Designing a nanobody against a plasmid stabilization protein

The target was a plasmid stabilization protein from Pseudomonadota, possibly one domain of it. Its site lay mainly on helices, where an alanine-rich surface sat among acidic side chains, with a strand at one edge.

Target sequence: MRLLRIHAAAAEEAAEAAAWYEKERPGLGADFEHAVDAALDLLEQEVVPLTSMPGVAGARGVKRLMLRRFPYAVIVRERDTEIFVIAFAH

Starting nanobody: QVQLQESGGGLVQPGGSLRLSCAASGRPFLLSRMGWFRQAPGKGREFVASISIDGSSTDYTDSVKGRFTISRDNAKNTMYLQMNNLKPEDTATYYCARGYGNRATRSAEKYHHWGQGTQVTVSS

This is the structural model for those sequences.
């Protein structure tokens, strides 16, 4: 397992998305949070291949993982001993 | 589901201090605004304090400003309320609350998970 860290801006993006989904339908915010948590588990366990971002970001080791059910990607930078979540992108 | 557990309440003399804790189960704490509310017997629930995800934004009801400090330790999934210079009117059951979104807010309907409460009694 690698140490998972979450950038404050990424946490805020996920929180605002969850708030938006909950406003659309009660309970949907919890569903979104579950999807995020499941994705973060996969990242910690190193059990799925990640897709490199295009262009300069990909050249700098930025990768992504799509959430289940929701049109969001978890954007990360990998290191030998840690994985750093830098964004939740729509 | 996220579960919230308050602790640290008790009986204290006027002018005393207490520190409340709210332990949250699981990682969703990191993605949530947090707040403290209180309810005195026969009264409605009132806002006390709120804190954003990274702790950079806080809000307090006027009657506790300068006496209470909200904080959070995201590594421990725990929120705190340091209560200094306590007064008899601070007597209430204190509830921690968690809401979707980042911004501190006084609106109770923006909090979606609630603890069971801890009693704070300030009496001579």
């Amino acid at each position: 397992m690698r140490l998972l860290r979450i950038h404050a801006a990424a946490a805020e993006e996920a929180a605002e998305a969850a708030a938006w989904y909950e406003k659309e339908r009660p309970g949907l915010g919890a569903d979104f949070e579950h999807a995020v948590d499941a994705a973060l588990d996969l990242l910690e366990q190193e059990v799925v291949p990640l897709t490199s971002m295009p262009g300069v970001a990909g050249a700098r080791g930025v990768k992504r993982l799509m959430l289940r059910r929701f049109p969001y990607a978890v954007i990360v930078r990998e290191r030998d001993t840690e994985i750093f979540v830098i964004a939740f992108a729509h | 589901q996220v579960q919230l557990q308050e602790s640290g309440g008790g009986l204290v003399q006027p002018g005393g201090s207490l520190r409340l804790s709210c332990a949250a189960s699981g990682r969703p704490f990191l993605l949530s605004r947090m707040g403290w509310f209180r309810q005195a017997p026969g009264k409605g629930r009132e806002f006390v304090a709120s804190i954003s995800i990274d702790g950079s934004s806080t809000d307090y009801t006027d009657s506790v400003k300068g006496r209470f400090t909200i904080s959070r330790d995201n590594a421990k999934n725990t929120m705190y309320l340091q209560m200094n210079n306590l007064k008899p009117e601070d007597t209430a059951t204190y509830y921690c609350a968690r809401g979707y979104g980042n911004r501190a807010t006084r609106s109770a309907e923006k909090y979606h998970h609630w603890g069971q409460g801890t009693q704070v009694t300030v009496s001579s």

All structures and binding outcomes were computed, and none was measured. Numbering runs sequentially along each chain, without an antibody scheme. Edits always refer to the binder.

At the start, the binder's Arg27 in CDR1 formed salt bridges with the target's Asp37, Asp41 and Glu44. CDR2 lay against target Ala11 and Glu12, while CDR3 reached target Glu22 and Glu33. This was the first lead.

Once P28R in CDR1 and G101A in CDR3 were introduced, binding was expected to decrease. The binder's Pro28 had grazed target Glu33, and Gly101 had made a backbone hydrogen bond with target Ala15. The variant could not be placed reliably, so any new contacts were unknown.

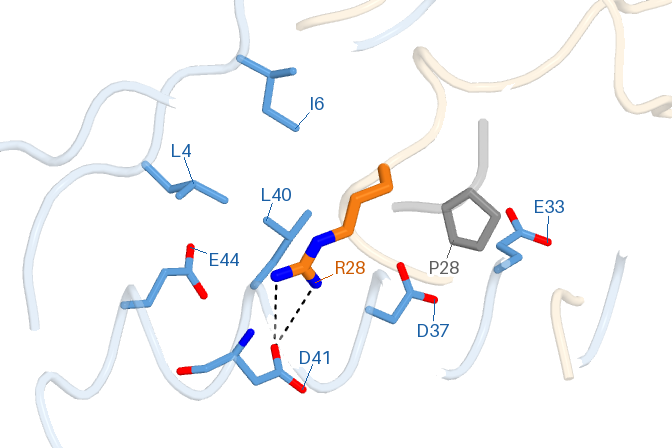
P28R near target Glu33, Asp37 and Asp41, with the old side chain gray, the new one orange and target residues blue. Here and below, any dashes link polar atoms that lie close in one sampled model; some don't hold up in repeat predictions, and the text doesn't count them.

With L30V in CDR1 and I53L in CDR2, predicted affinity decreased. Leu30 had brushed target Ile6 and Ala11, and Ile53 had rested on target Ala11 and Glu12. Both edits kept hydrophobic character, so shape may have mattered, but the binding arrangement was uncertain.

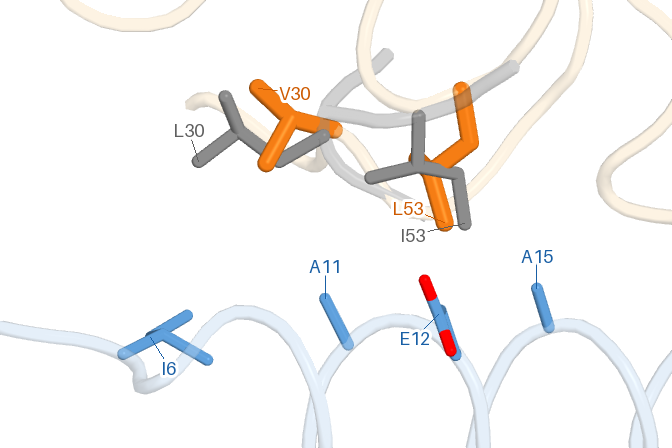
I53L and L30V beside target Ile6, Ala11 and Glu12.

The prediction for R98Y with Y100V, both in CDR3, was, in short, much worse. Arg98 had paired with target Glu33, and Tyr100 had covered target Ala18, Ala19, Glu22, Gly29 and Glu33. No dependable structure emerged, although a neutral tyrosine at 98 could not have kept the salt bridge.

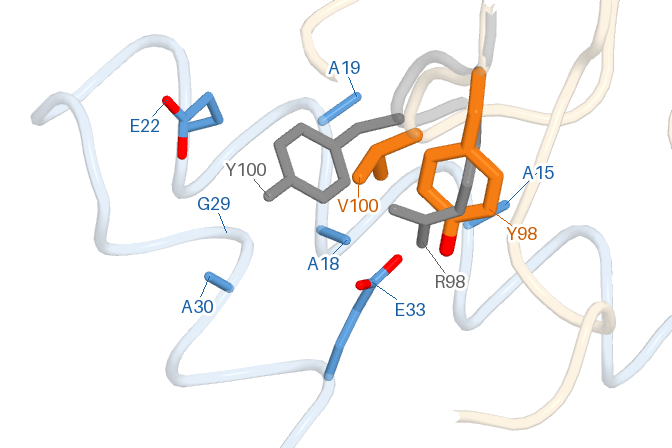
Y100V and R98Y, overlaid on the earlier pose, near target Ala18, Glu22 and Glu33.

I53Y with H112R in CDR3 probably left the binder holding far less tightly, according to the prediction. Tyrosine may have been too bulky for Ile53's place against target Ala11. Arginine might have suited target Glu22, which His112 had touched, but the modelled complex was too uncertain to tell.

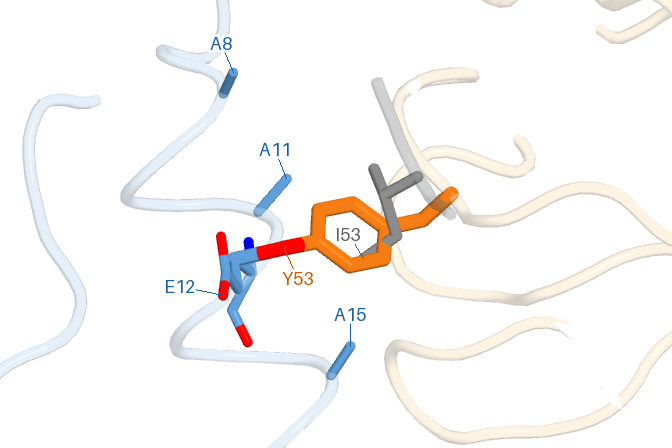
I53Y beside target Ala8, Ala11 and Glu12.

What Y100W and R103Y did in CDR3 was reduce predicted binding. Tryptophan lacked the hydroxyl with which Tyr100 had presumably bonded to the backbone of target Ala30, while Arg103 had had no lasting partner. The variant's placement was again unresolved.

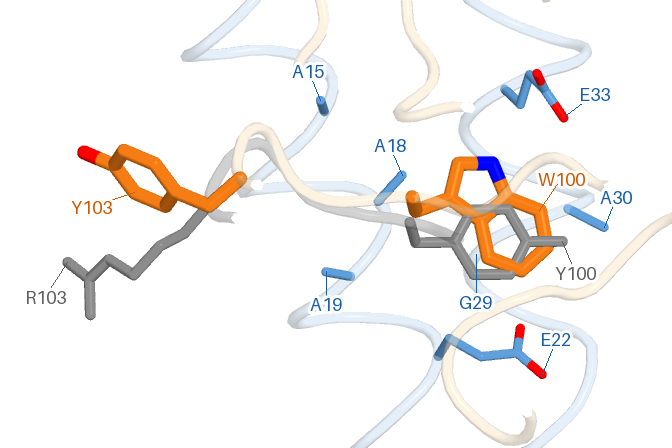
Y100W and R103Y with target Ala19, Glu22, Ala30 and Glu33.

With P28A and R98K, binding was expected to increase. Lys98 kept the salt bridge to target Glu33, and Ala28 lightly touched target Glu33 and Asp37. The binder's Leu31 gained target Val36, while Arg27 lost its bonds to target Asp37. Removing proline may have let CDR1 resettle, though neither edit was tested alone. This became the current lead.

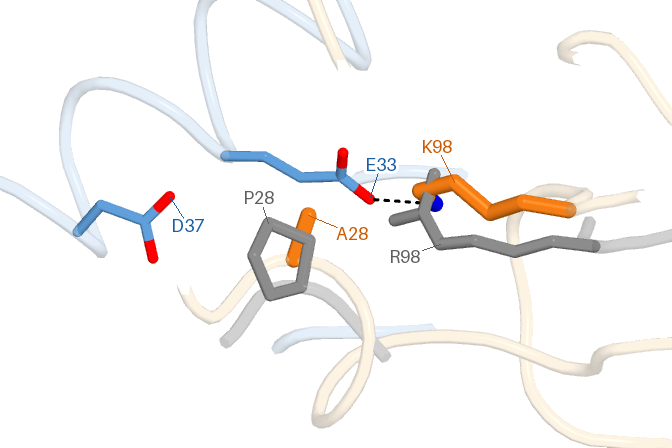
P28A and R98K beside target Glu33 and Asp37.

For A28P with H112D, predicted affinity fell sharply, and no trustworthy pose was found. Proline returned to CDR1, and aspartate replaced the histidine lying against target Glu22. Repulsion between the two acids was one plausible cause.

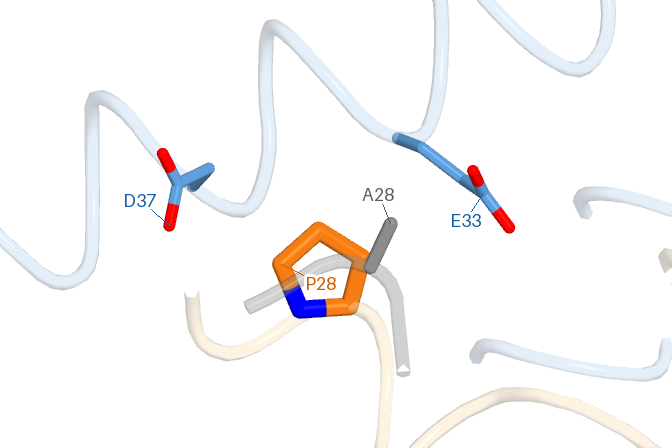
A28P beside target Glu33 and Asp37.

In a word, the prediction for L31I with I53V was better. Ile31 kept the contacts with target Ala14 and Val36, and Val53 stayed on target Ala11. The binder's Ser32 gained a hydrogen bond to target Glu33, and Asp54 met target Ala8, although Arg27 lost target Asp41 and His112 left target Glu22. These compact, branched side chains may have fitted the shallow surface more closely. Both entered the current lead.

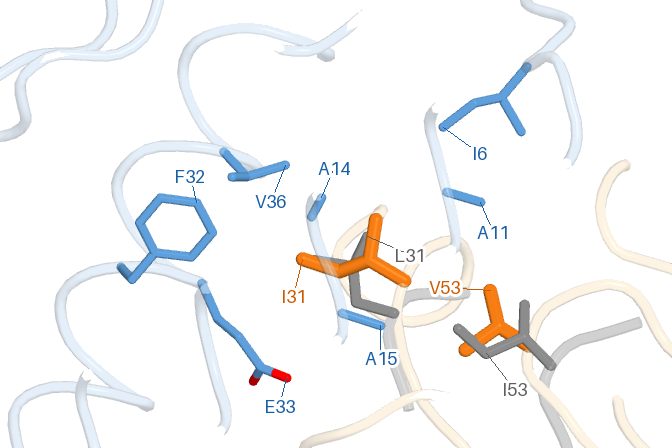
L31I and I53V near target Ala11, Ala14 and Val36.

I31S with G101Y probably weakened binding greatly, by the model's estimate. Serine gave up the hydrophobic bulk that had covered target Ala14 and Val36, and tyrosine put a ring where glycine had approached target Ala15. Without a reliable pose, either could have been responsible.

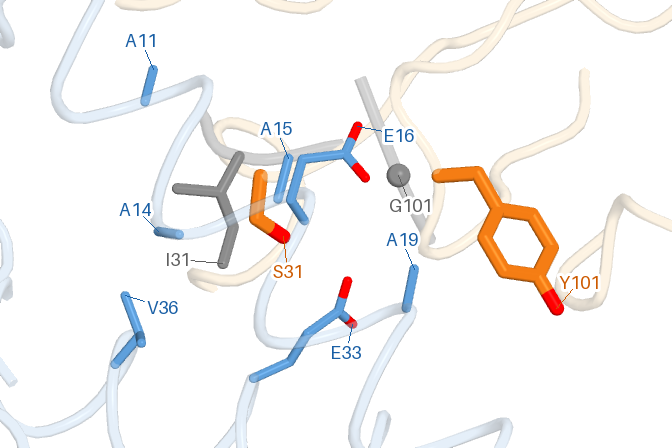
I31S and G101Y, overlaid on the earlier pose, near target Ala14, Ala15 and Val36.

The effect of A28R with I31M was to reduce predicted binding. Arg28 left target Glu33 for salt bridges with target Asp41 and Glu44, while Met31 traded target Ala14 and Val36 for Ala11 and Phe88. The binder's Arg27 and Ser32 lost their hydrogen bonds to target Asp37 and Glu33. The new charge pairs apparently did not repay this rearrangement.

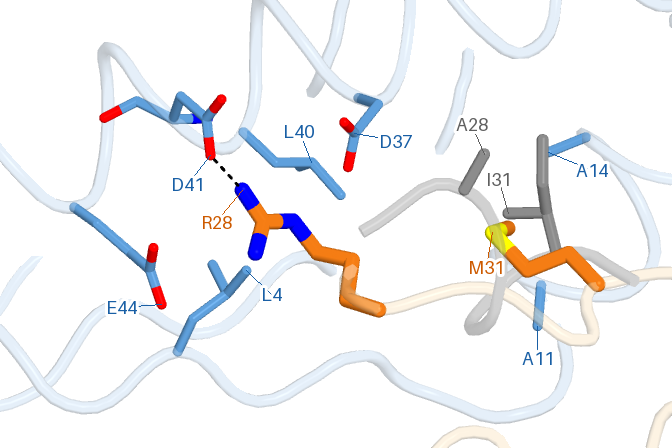
I31M and A28R with target Ala11, Ala14, Asp41 and Glu44.

Once G26T was made in CDR1, binding was expected to increase. Threonine only skimmed target Asp37, as glycine had, but the binder's Arg27 regained target Asp41 and Ile31 reached target Glu33. The benefit therefore seemed indirect, perhaps from a less flexible loop. Thr26 joined the current lead.

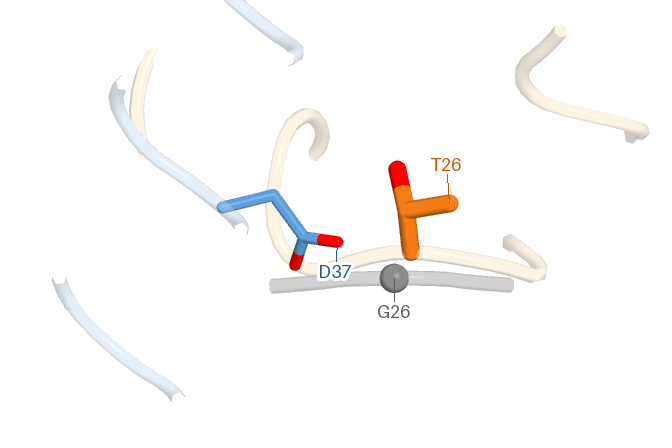
G26T beside target Asp37.

With R27S and G101W, predicted affinity dropped steeply, and the binder's position was uncertain. Serine had neither the length to cover target Leu40 nor the charge to pair with target Asp41 and Glu44, as Arg27 had done. Tryptophan may also have crowded target Ala15.

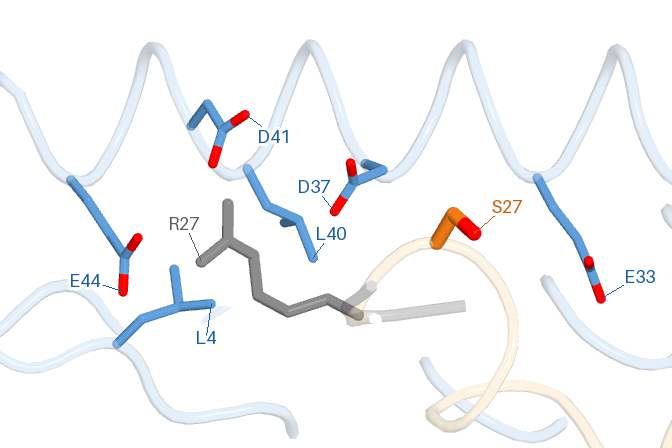
R27S, overlaid on the earlier pose, near target Leu40, Asp41 and Glu44.

The computed verdict on Y100V with K110E in CDR3 was worse. Val100 retained target Ala18, Glu22 and Gly29, but lost Ala19, Ala30 and Glu33. The binder's Gly101 switched its hydrogen bond from target Ala15 to Glu33, and Thr26 bonded to target Asp37, while Arg27 and Asp54 lost target Asp41 and Ala8. Position 110 had no stable contact either way, but its charge reversal may have been unfavorable near this acidic surface.

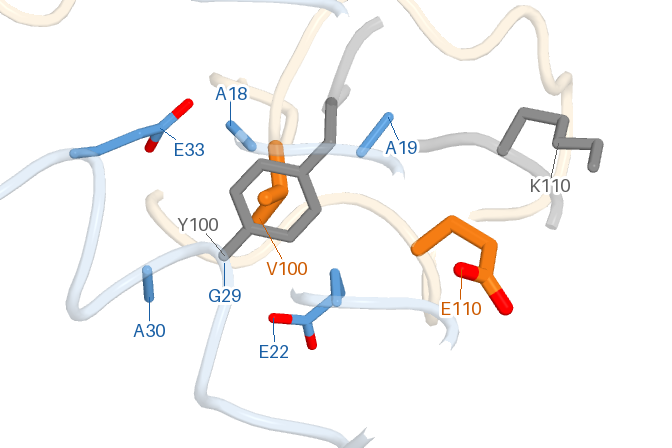
Y100V and K110E with target Ala18, Glu22 and Gly29.

G99Q with Y100V probably tightened binding, in the prediction. Gln99 grazed target Glu33, where glycine had made no lasting contact, and Val100 lay against target Ala18, Glu22, Gly29 and Glu33. The binder's Thr26 and Asn102 gained hydrogen bonds to target Asp37 and Glu12, and His112 returned to target Glu22. Gly101 lost its bond to target Ala15, and Ile31 left target Glu33. Both edits passed into the current lead.

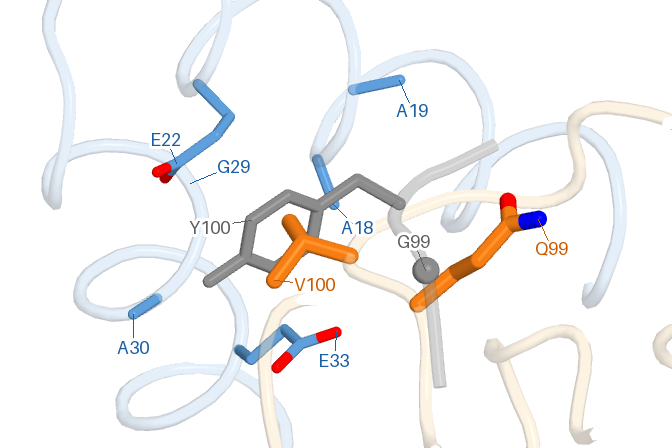
Y100V and G99Q near target Ala18, Glu22 and Glu33.

What the reversion V100Y did was leave predicted binding about as it was. Tyrosine exchanged target Ala18 for Ala30, while the binder's Thr26 and Leu30 lost target Asp37 and Ile6. Since either residue served here, Gln99 probably accounted for the preceding gain. The current lead kept valine.

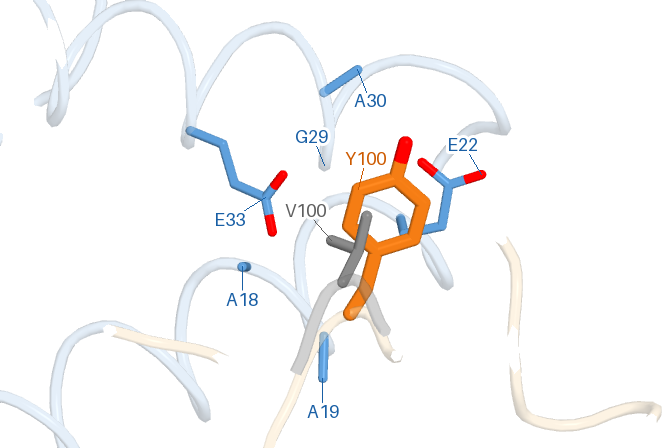
V100Y with target Ala18, Glu22, Ala30 and Glu33.

With R27Q and D54N in CDR2, binding was expected to fall far below the current lead's. Gln27 kept target Asp37 and Leu40, but made only a hydrogen bond to target Glu44 in place of the salt bridge. Asn54 stayed on target Ala8 and bonded to target Glu12, which the binder's Asn102 released. The missing positive charge was a likely, though unisolated, cause.

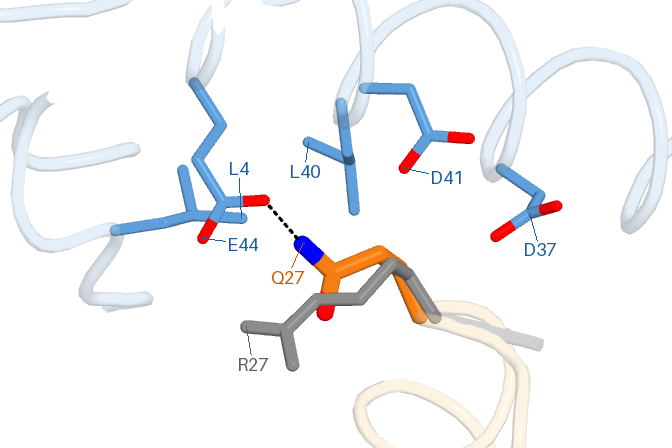
R27Q beside target Asp37, Leu40 and Glu44.

For A28G with I31L, predicted affinity decreased greatly. Gly28 only brushed target Glu33 and Asp37, whereas alanine had sat against Glu33, and the binder's Thr26 lost its bond to target Asp37. Leu31 still covered target Ala14 and Val36. These modest changes hardly explained so large a fall, though glycine may have loosened CDR1.

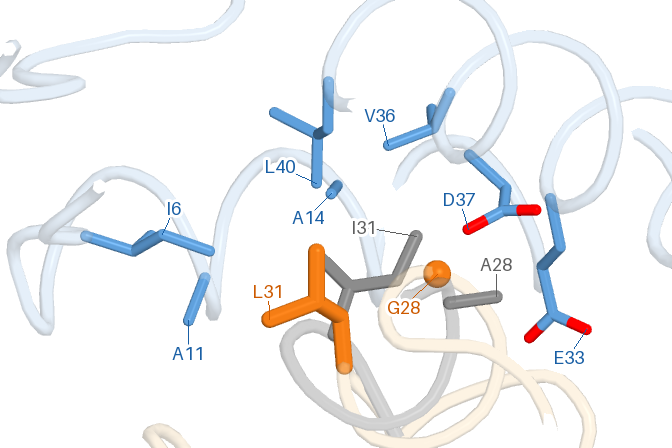
I31L and A28G near target Ala14, Glu33 and Val36.

The best design overall carried G26T, P28A, L31I, I53V, R98K, G99Q and Y100V. It was predicted to bind far better than the start, with a confidently modelled interface.

Final nanobody: QVQLQESGGGLVQPGGSLRLSCAASTRAFLISRMGWFRQAPGKGREFVASISVDGSSTDYTDSVKGRFTISRDNAKNTMYLQMNNLKPEDTATYYCAKQVGNRATRSAEKYHHWGQGTQVTVSS

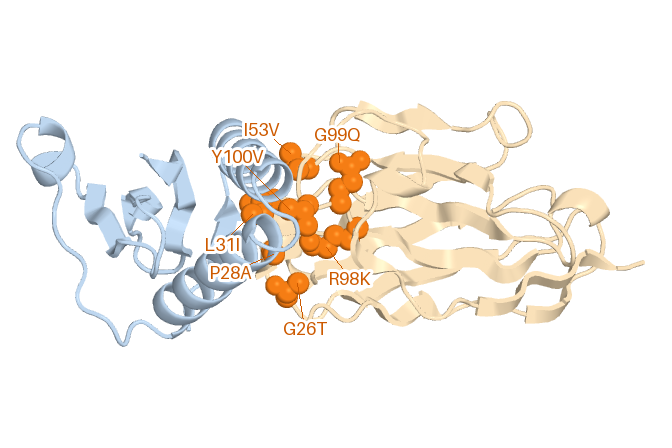
The final complex, with the target pale blue, the binder pale orange and side chains differing from the start as orange spheres.

For this target, the predictions favored positive binder residues facing its acids: Arg27 at target Glu44 and Lys98 at target Glu33. They favored compact hydrophobic side chains on the shallow surface, with Ile31 on target Ala14 and Val36, Val53 on target Ala11, and Ala28 against target Glu33. The binder's Thr26, Ser32 and Asn102 supplied hydrogen bonds to target Asp37, Glu33 and Glu12. Position 99 appeared to prefer glutamine to glycine, and position 100 then accepted valine or tyrosine.

The predictions argued against removing the charge at binder positions 27 or 98, adding acids at 110 or 112, enlarging Gly101, putting an aromatic ring at 53, or replacing Ala28 or Ile31. Those cautions all came from paired edits, so each remained tentative for any single position.